# Editing a nanobody against a cyanovirin-N domain protein

The target is a cyanovirin-N domain-containing protein from the fungus Phanerochaete carnosa, possibly just one domain of it. The binder is a nanobody of 119 residues, numbered sequentially rather than by an antibody scheme.

Target sequence: MSSTASGEIHTTGPASLEGNFTTDAGDPYVIDITTNDIVDAFKCDSATLTYDKLSDMTGRVTITGNVGADVHINCDRDGAVAVITGTVTTAVDPPDTIMGSGRWALRSGAKVSGDH

Starting nanobody: QVKLQESGGGLVQPGGSLRLSCASSVPLYSLLIAGWYRQAPGKQRELVAGIGDDGSTAYADSVKGRFTISRDDAKNTVFLQMNSLTTEDTAVYYCNAYLIIPDGLERYWGQGTQVTVSS

Backbone model:
């Protein structure tokens, strides 16, 4: 049984992406992705993150996927896979492969919990 | 409206160098990512090099070590320095820029400049 979070994902540089997702409980997760190869610029304003457990969005992950009219990204940590999907605002043509590494973080982590 | 104008293409012998320019009608800090694509006859368009607004760069494997992308904000111009050219680099080169706007992302293309590498 899987859960979903809503958010967006976009390129932040020629080999980097940032995704922001909020779970139904209101937890804000961020993933930063560094791709192995140059990636065409894109933005997906309404992305869905599909996961089994909240622990799927922790630590470093192996990134595989593709982008064209849609984006599809697997965030794999030792077989625990969270999947990002959505329709990109302006299609990437020709379609491209996304491969690399990513890192999850909870947006309101230690800074929010430790400060006033 | 963003307009991109390429220049610097031409005929060059193998082993030679060319420097392509892409002049932007708007300040470069308004662009999220700028890049160069190329398309040879009968082939798919290929993303060759990109540069972000923070100065970060990335290159296709086919050009790493030979091509360098850079930007000059004072001139509103993105450059592609191409060294050690081979016949495989023969293509029309297109400048591309990507801007995040409130209603989405806008991509802008130049008209292209021909690079021909032949003996």
């Amino acid at each position: 049984m899987s859960s979903t979070a809503s958010g967006e994902i976009h390129t932040t540089g020629p080999a980097s992406l940032e995704g922001n997702f909020t779970t139904d409980a209101g937890d804000p997760y961020v993933i930063d992705i560094t791709t192995n190869d140059i990636v065409d610029a894109f933005k997906c304003d309404s992305a869905t993150l599909t996961y089994d457990k909240l622990s799927d969005m922790t630590g470093r992950v192996t990134i595989t996927g593709n982008v064209g009219a849609d984006v599809h990204i697997n965030c794999d940590r030792d077989g625990a896979v969270a999947v990002i999907t959505g329709t990109v605002t302006t299609a990437v043509d020709p379609p491209d492969t996304i491969m690399g590494s990513g890192r999850w973080a909870l947006r309101s982590g230690a800074k929010v919990s430790g400060d006033h | 409206q963003v307009k991109l104008q390429e220049s610097g293409g031409g005929l060059v012998q193998p082993g030679g160098s060319l420097r392509l320019s892409c002049a932007s009608s708007v300040p470069l800090y308004s662009l999220l990512i700028a890049g160069w694509y190329r398309q040879a006859p009968g082939k798919q368009r290929e993303l060759v090099a990109g540069i972000g607004d923070d100065g970060s760069t990335a290159y296709a494997d086919s050009v790493k070590g030979r091509f360098t992308i850079s930007r000059d904000d004072a001139k509103n111009t993105v450059f592609l320095q191409m060294n050690s050219l081979t016949t495989e680099d023969t293509a029309v080169y297109y400048c591309n820029a990507y801007l995040i706007i409130p209603d989405g992302l806008e991509r802008y293309w130049g008209q292209g400049t021909q690079v021909t590498v032949s003996s």

The site combines strand and loop residues in two main stretches of the target, His10 to Ala15 and Asn36 to Lys43. The nanobody meets it with its CDR loops and with framework residues Tyr37 and Leu47.

Nothing here is measured in a lab: every structure and every outcome is a computer prediction. Each trial edits the parent sequence, meaning the best design so far, and is compared with it. Edited residues always belong to the binder.

## Trial 1

Problem: Say we engineer Ile33Asn, Thr57Ala and Leu105Phe into the binder. Gain, loss or no real change in predicted binding?

Solution: A large loss. In the parent sequence, Ile33 of CDR1 rests on the target's Gly13, Thr57 of CDR2 grazes its Pro14, and Leu105 of CDR3 lies against its Phe42 and Lys43. Polar asparagine and bulky phenylalanine may suit these snug contacts poorly, but the variant cannot be placed reliably enough to tell. The edits are dropped.

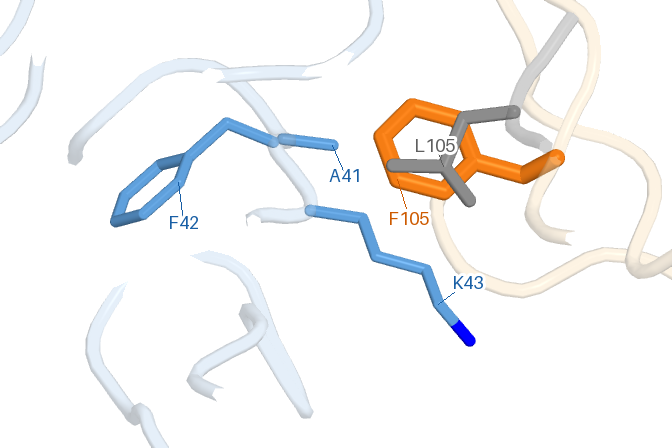
Leu105Phe beside target Ala41, Phe42 and Lys43, with the old side chain gray, the new one orange and the target's residues blue. The close-ups each come from a single predicted structure, whose polar contacts are dashed; a bond that most other predictions lack is treated as absent in the text.

## Trial 2

Problem: Is the Gly52Leu, Ala58Val, Leu105Gln variant worth synthesizing for tighter binding?

Solution: No, it is predicted to bind far worse. In CDR2, Gly52 skims the target's Pro14, while Ala58 nestles against that proline and Ile38. Enlarging both may crowd the loop, and glutamine puts a polar amide where leucine covered the target's Phe42. The parent sequence stays.

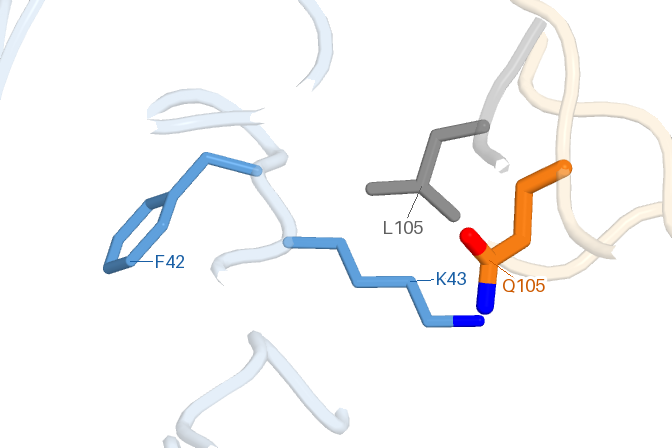
Leu105Gln, overlaid on the parent's pose, near target Phe42 and Lys43.

## Trial 3

Problem: Do Ile51Leu, Gly52Glu and Tyr59Phe improve predicted binding?

Solution: No, they make it much worse. These CDR2 residues make only light contact, Ile51 and Gly52 with the target's Pro14 and Tyr59 with its Ile38. Glutamate is the most drastic change, adding charge and removing glycine's flexibility, though its effect is not isolated. None is kept.

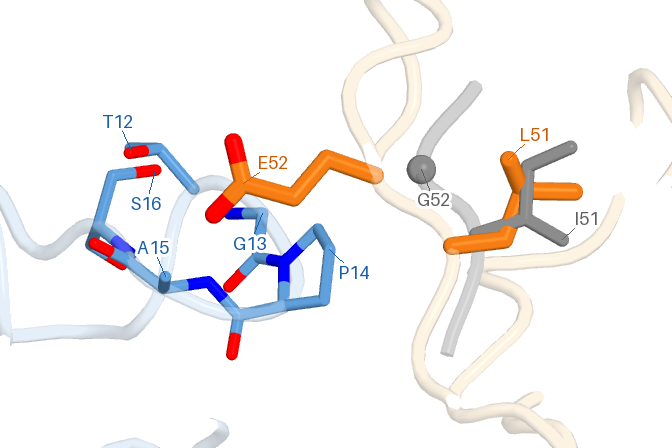
Gly52Glu and Ile51Leu, overlaid on the parent's pose, near target Gly13, Pro14 and Ala15.

## Trial 4

Problem: Assume Gly50Glu, Tyr98Ser and Arg107Gly are introduced. Is binding predicted to drop?

Solution: Yes, steeply. In CDR3, Tyr98 leans on the target's Ala41 and Phe42, Arg107 forms a salt bridge with its Asp40, and both hydrogen-bond to the Ala41 backbone. Serine and glycine probably cannot reach these partners. Gly50 of CDR2, which brushes the target's Pro14 and Ile38, also gains a charge beside nonpolar surface. The edits are discarded.

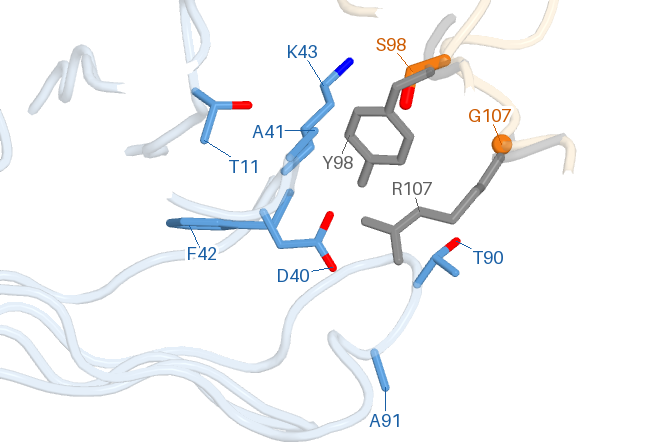
Tyr98Ser and Arg107Gly, overlaid on the parent's pose, near target Asp40, Ala41 and Phe42.

## Trial 5

Problem: What happens to predicted binding if we go with Ile33Tyr, Tyr98Asp and Ile101Leu?

Solution: It gets much weaker. Tyrosine may be too large for Ile33's spot on the target's Gly13. Aspartate replaces the ring at 98 with a negative charge that could repel the target's Asp40. Ile101, in CDR3, has no lasting contact to lose. The parent sequence stands.

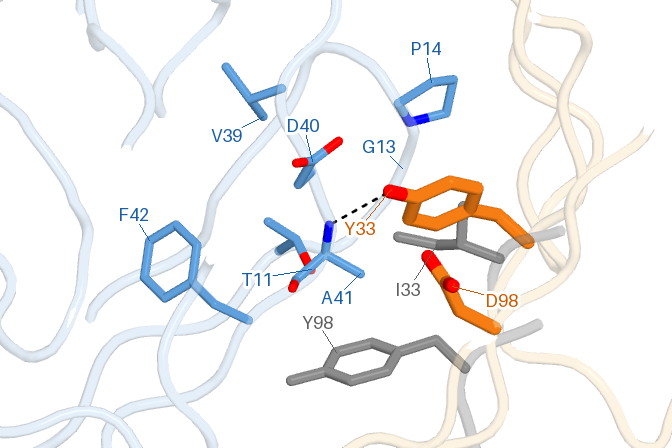
Ile33Tyr and Tyr98Asp near target Gly13, Pro14, Asp40 and Ala41.

## Trial 6

Problem: Say we build in Ile51Trp, Thr57Arg and Ile100Phe. Predicted gain, loss or no real change?

Solution: A large loss. Ile51 and Thr57 only graze the target's Pro14, and Ile100 of CDR3 makes no consistent contact, so the contacts explain little. All the replacements are bulkier and might distort their loops. They are set aside.

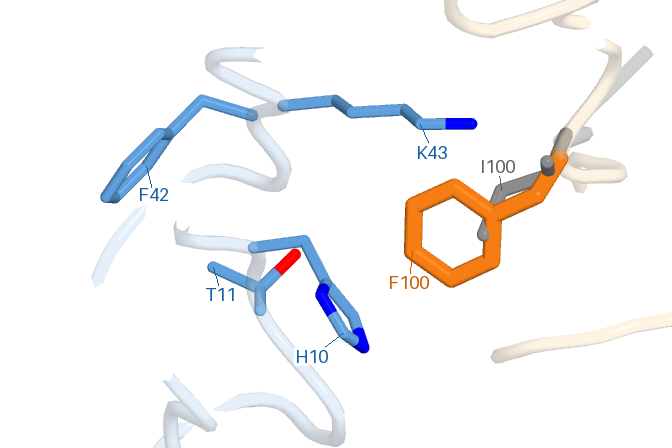
Ile100Phe near target His10, Thr11, Phe42 and Lys43.

## Trial 7

Problem: Is the Ile33Glu, Gly50Pro variant worth making?

Solution: No, its predicted binding is far poorer. Glutamate puts a charge against the target's Gly13, which has no side chain to pair with it. Proline restricts the backbone at 50, close to the target's Pro14 and Ile38. Either could be responsible, and neither is kept.

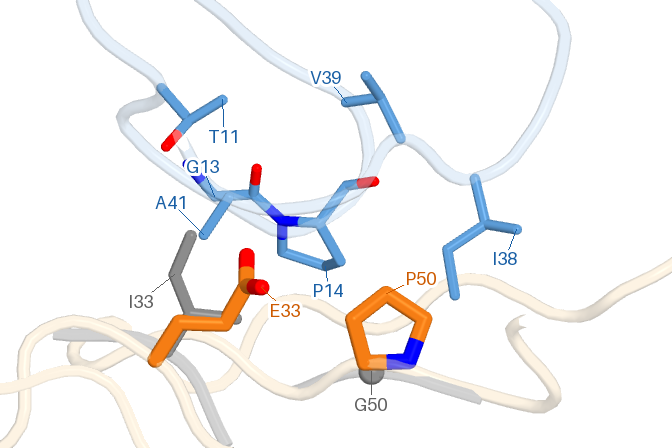
Ile33Glu and Gly50Pro, overlaid on the parent's pose, near target Gly13, Pro14 and Ile38.

## Trial 8

Problem: Do Ile51Leu and Arg107Asn improve predicted binding?

Solution: No, it falls sharply. Leucine is a mild swap at the edge of the target's Pro14. Asparagine, short and neutral, cannot reproduce arginine's salt bridge to the target's Asp40. That makes it the likelier cause, although Ile51Leu is never tested alone. Both are dropped.

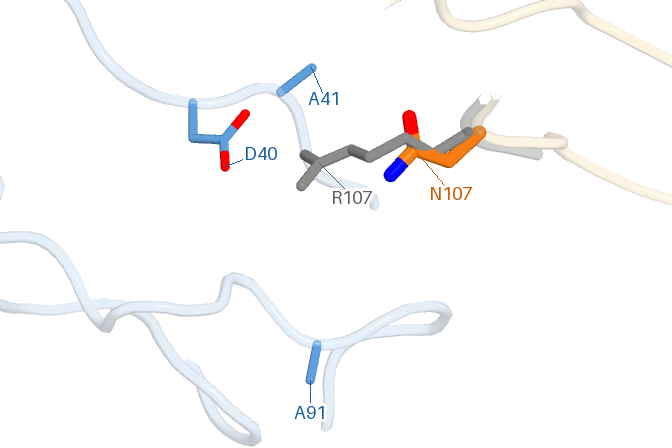
Arg107Asn, overlaid on the parent's pose, near target Asp40 and Ala41.

## Trial 9

Problem: Assume Gly50Arg and Arg107Gly are introduced. Is binding predicted to drop?

Solution: Yes, by a wide margin. The binder loses the arginine paired with the target's Asp40 and gains one beside its Pro14 and Ile38. Net charge is unchanged, which suggests that placement matters, or that position 50 lacks room. The parent sequence is retained.

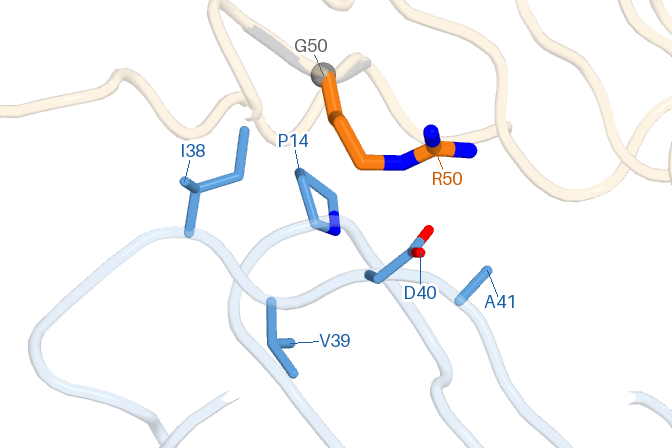
Gly50Arg, overlaid on the parent's pose, near target Pro14, Ile38 and Asp40.

## Trial 10

Problem: What happens to predicted binding with Tyr59Lys and Leu105Ile?

Solution: It weakens greatly. Lysine replaces a ring that brushes the target's Ile38 with a flexible, charged chain. Isoleucine is as nonpolar as leucine but branches nearer the backbone, which may alter the fit against the target's Phe42 and Lys43. With no dependable model of the complex, the cause stays open. Neither edit carries forward.

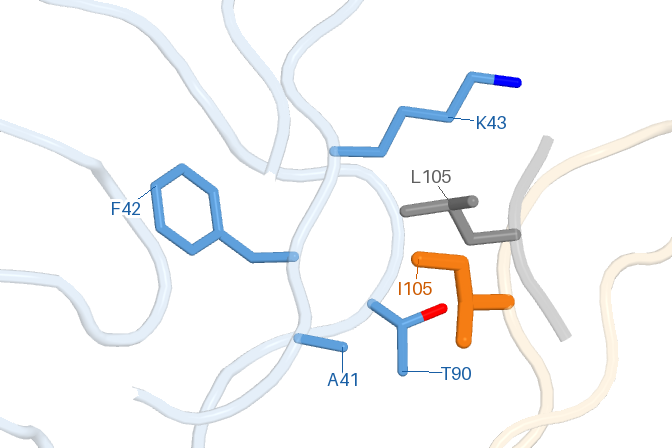
Leu105Ile near target Ala41, Phe42 and Lys43.

## Trial 11

Problem: Say we engineer in Tyr98His, Leu105Ile and Arg107Met. Gain, loss or no real change in the prediction?

Solution: A large loss. These CDR3 residues together cover the target from Asp40 to Lys43. Histidine offers a smaller, more polar ring, isoleucine a different shape, and methionine length without charge. Rough resemblance apparently fails to preserve this patch, and the edits are discarded.

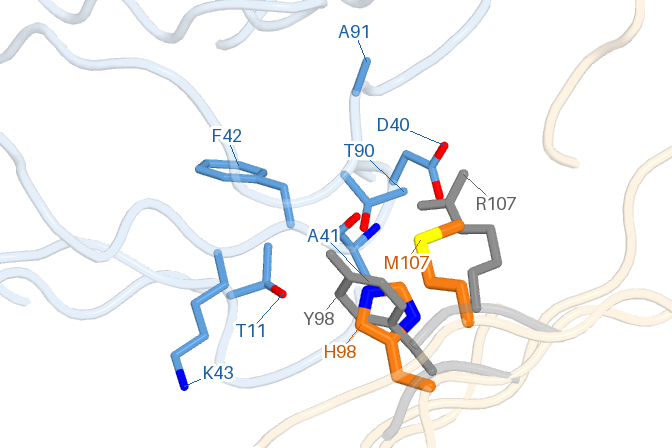
Tyr98His and Arg107Met, overlaid on the parent's pose, near target Asp40, Ala41 and Phe42.

## Trial 12

Problem: Is the Ser56Asn, Tyr98Gln, Arg107Pro variant worth synthesizing?

Solution: No, it is expected to bind far worse. Ser56 of CDR2 is marginal, just reaching the target's Pro14. The likelier costs are losing the ring against its Ala41 and Phe42, and trading the partner of its Asp40 for rigid, uncharged proline. The parent sequence stays.

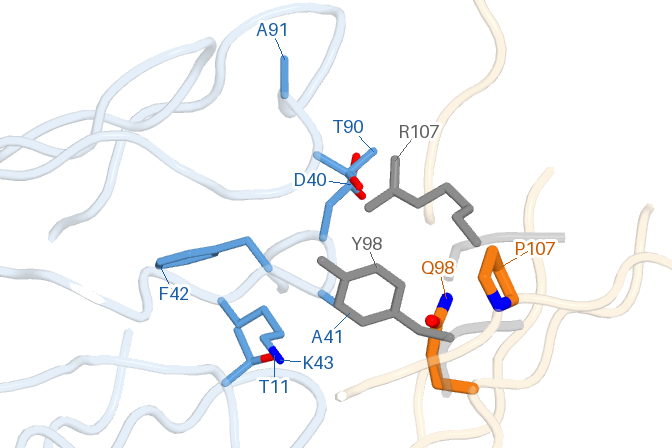
Tyr98Gln and Arg107Pro near target Asp40, Ala41 and Phe42.

## Trial 13

Problem: Do Ile33Phe, Thr57Ala and Tyr59Phe improve predicted binding?

Solution: No, they make it worse, though less severely than the earlier edits. Positions 57 and 59 each lose a hydroxyl on the fringe of the site, near the target's Pro14 and Ile38. Phenylalanine keeps position 33 nonpolar but may be too large against the target's Gly13. The pose is uncertain, and the edits are dropped.

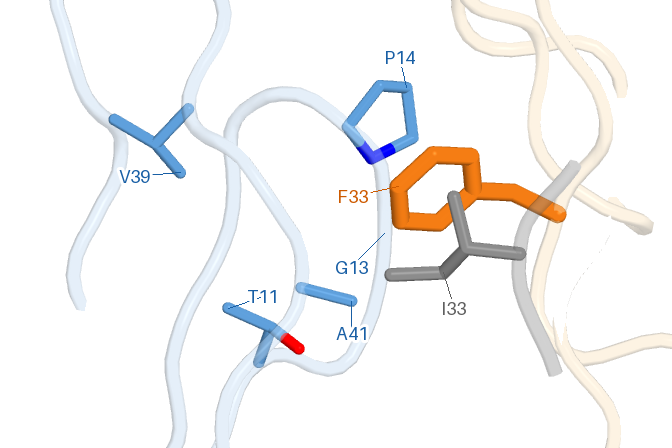
Ile33Phe near target Thr11, Gly13 and Pro14.

## Trial 14

Problem: Assume Ile51Tyr and Ile101Asp are introduced. Is binding predicted to drop?

Solution: Yes, heavily. Ile51 hardly reaches the target's Pro14 and Ile101 has no stable contact, so lost contacts do not account for this. A large ring or a new charge might disturb the loops themselves. Neither is kept.

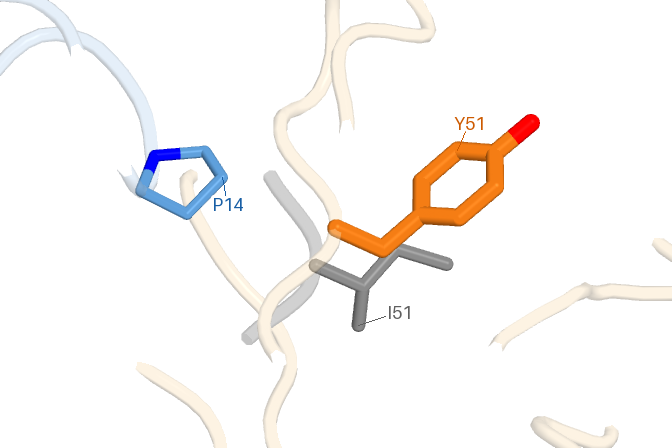
Ile51Tyr near target Pro14.

## Trial 15

Problem: What happens to predicted binding if we go with Gly52Ser, Ser56Arg and Ala58Phe?

Solution: It gets far weaker. Each edit enlarges a CDR2 residue facing the target's Pro14. Crowding is plausible, especially at 58, where a mere methyl group already meets the target's Pro14 and Ile38. The parent sequence stands.

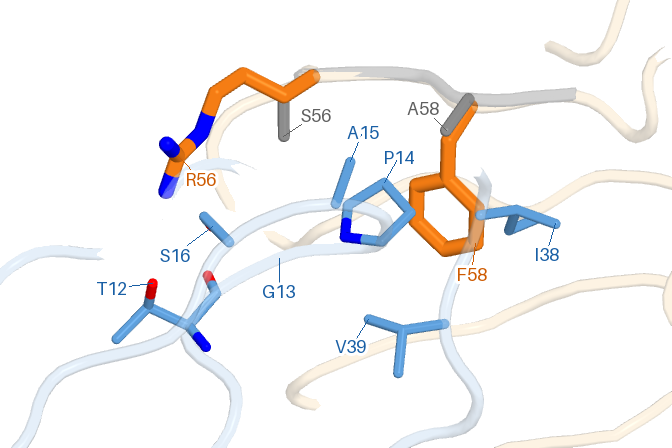
Ala58Phe and Ser56Arg, overlaid on the parent's pose, near target Pro14, Ala15 and Ile38.

## Trial 16

Problem: Say we engineer Ala34Val and Tyr98Phe into the binder. Predicted gain, loss or no real change?

Solution: A large gain. Phe98 stays against the target's Ala41, while giving up tyrosine's hydrogen bond to that backbone and its contact with Phe42. Position 34, in CDR1, has no persistent target contact before or after.

Elsewhere, Ile33 now reaches the target's Pro14, Leu105 reaches its Ala41, and Tyr59 forms a backbone-to-backbone hydrogen bond with its Ile38. Valine may brace the nanobody from within, or the plain ring may let it settle differently; the trial cannot separate these. Both edits enter the new parent sequence.

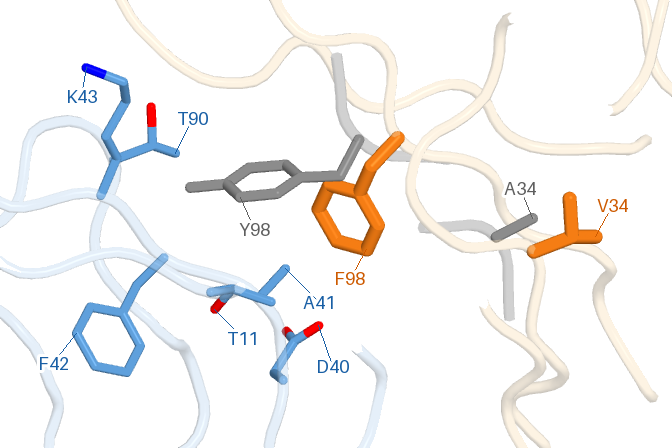
Tyr98Phe and Ala34Val near target Asp40, Ala41 and Phe42.

## Trial 17

Problem: Is the Leu32Asn, Ile33Val, Phe98Tyr variant worth synthesizing for tighter binding?

Solution: Yes, likely worth it, as predicted binding improves. In CDR1, Asn32 gives up leucine's contact with the target's Thr12, while the smaller Val33 still rests on its Gly13 and Pro14. The restored Tyr98 remains against the target's Ala41 but now hydrogen-bonds to Thr11 and the backbone of Gly13.

Ile100 gains contact with the target's His10 and Lys43, and Tyr59's backbone hydrogen bond disappears. Trimming position 33 may make room for the tyrosine hydroxyl, though no edit is isolated. All three carry forward.

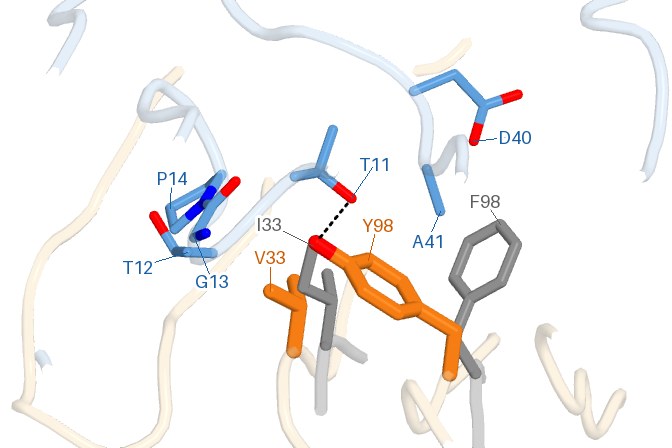
Ile33Val and Phe98Tyr near target Thr11, Gly13, Pro14 and Ala41.

## The resulting design

The trial 17 variant is the best overall, with a confidently modelled interface and predicted binding far better than the start's. Because position 98 returns to tyrosine, its net edits are Leu32Asn, Ile33Val and Ala34Val, all in CDR1.

Final sequence: QVKLQESGGGLVQPGGSLRLSCASSVPLYSLNVVGWYRQAPGKQRELVAGIGDDGSTAYADSVKGRFTISRDDAKNTVFLQMNSLTTEDTAVYYCNAYLIIPDGLERYWGQGTQVTVSS

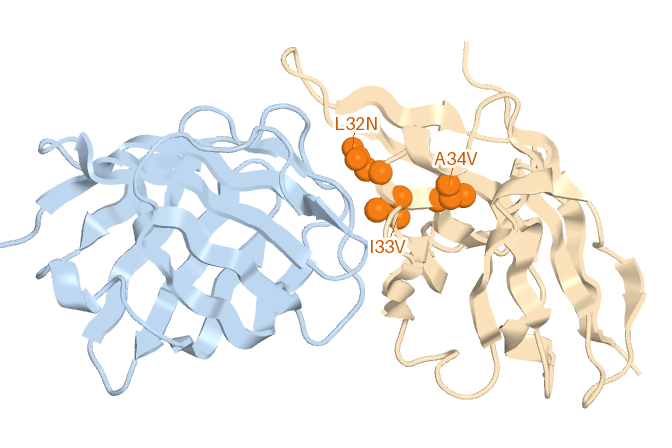
The whole final complex, with the target pale blue, the binder pale orange and the side chains that differ from the start as orange spheres.

## What this target wants from a binder

The predictions favor an aromatic six-membered ring at binder position 98, against the target's Ala41. Phenylalanine and tyrosine both appear in improved designs, and tyrosine can also hydrogen-bond to the target's Thr11 and Gly13. The target's Asp40 is met by the charge of Arg107, a hydrogen bond from Tyr37 and the side chain of Leu47. Nearby, the binder's Lys64 forms a salt bridge with the target's Asp37, although the like-charged Asp61 of the binder also sits close.

Around this center, the models favor modest nonpolar side chains: Val33 on the target's Gly13 and Pro14, Ala58 on its Pro14 and Ile38, Ile100 on its His10 and Lys43, and Leu105 on its Ala41 and Phe42. Val34 belongs to both improved designs without steadily touching the target.

The predictions disfavor bulk or charge in CDR2, polar or aromatic residues at 33, small or strongly polar residues at 98, and replacing Leu105 or Arg107. Every such edit comes in combination with others, and none of those variants yields a trustworthy pose, so these are patterns to test rather than proven effects of single residues.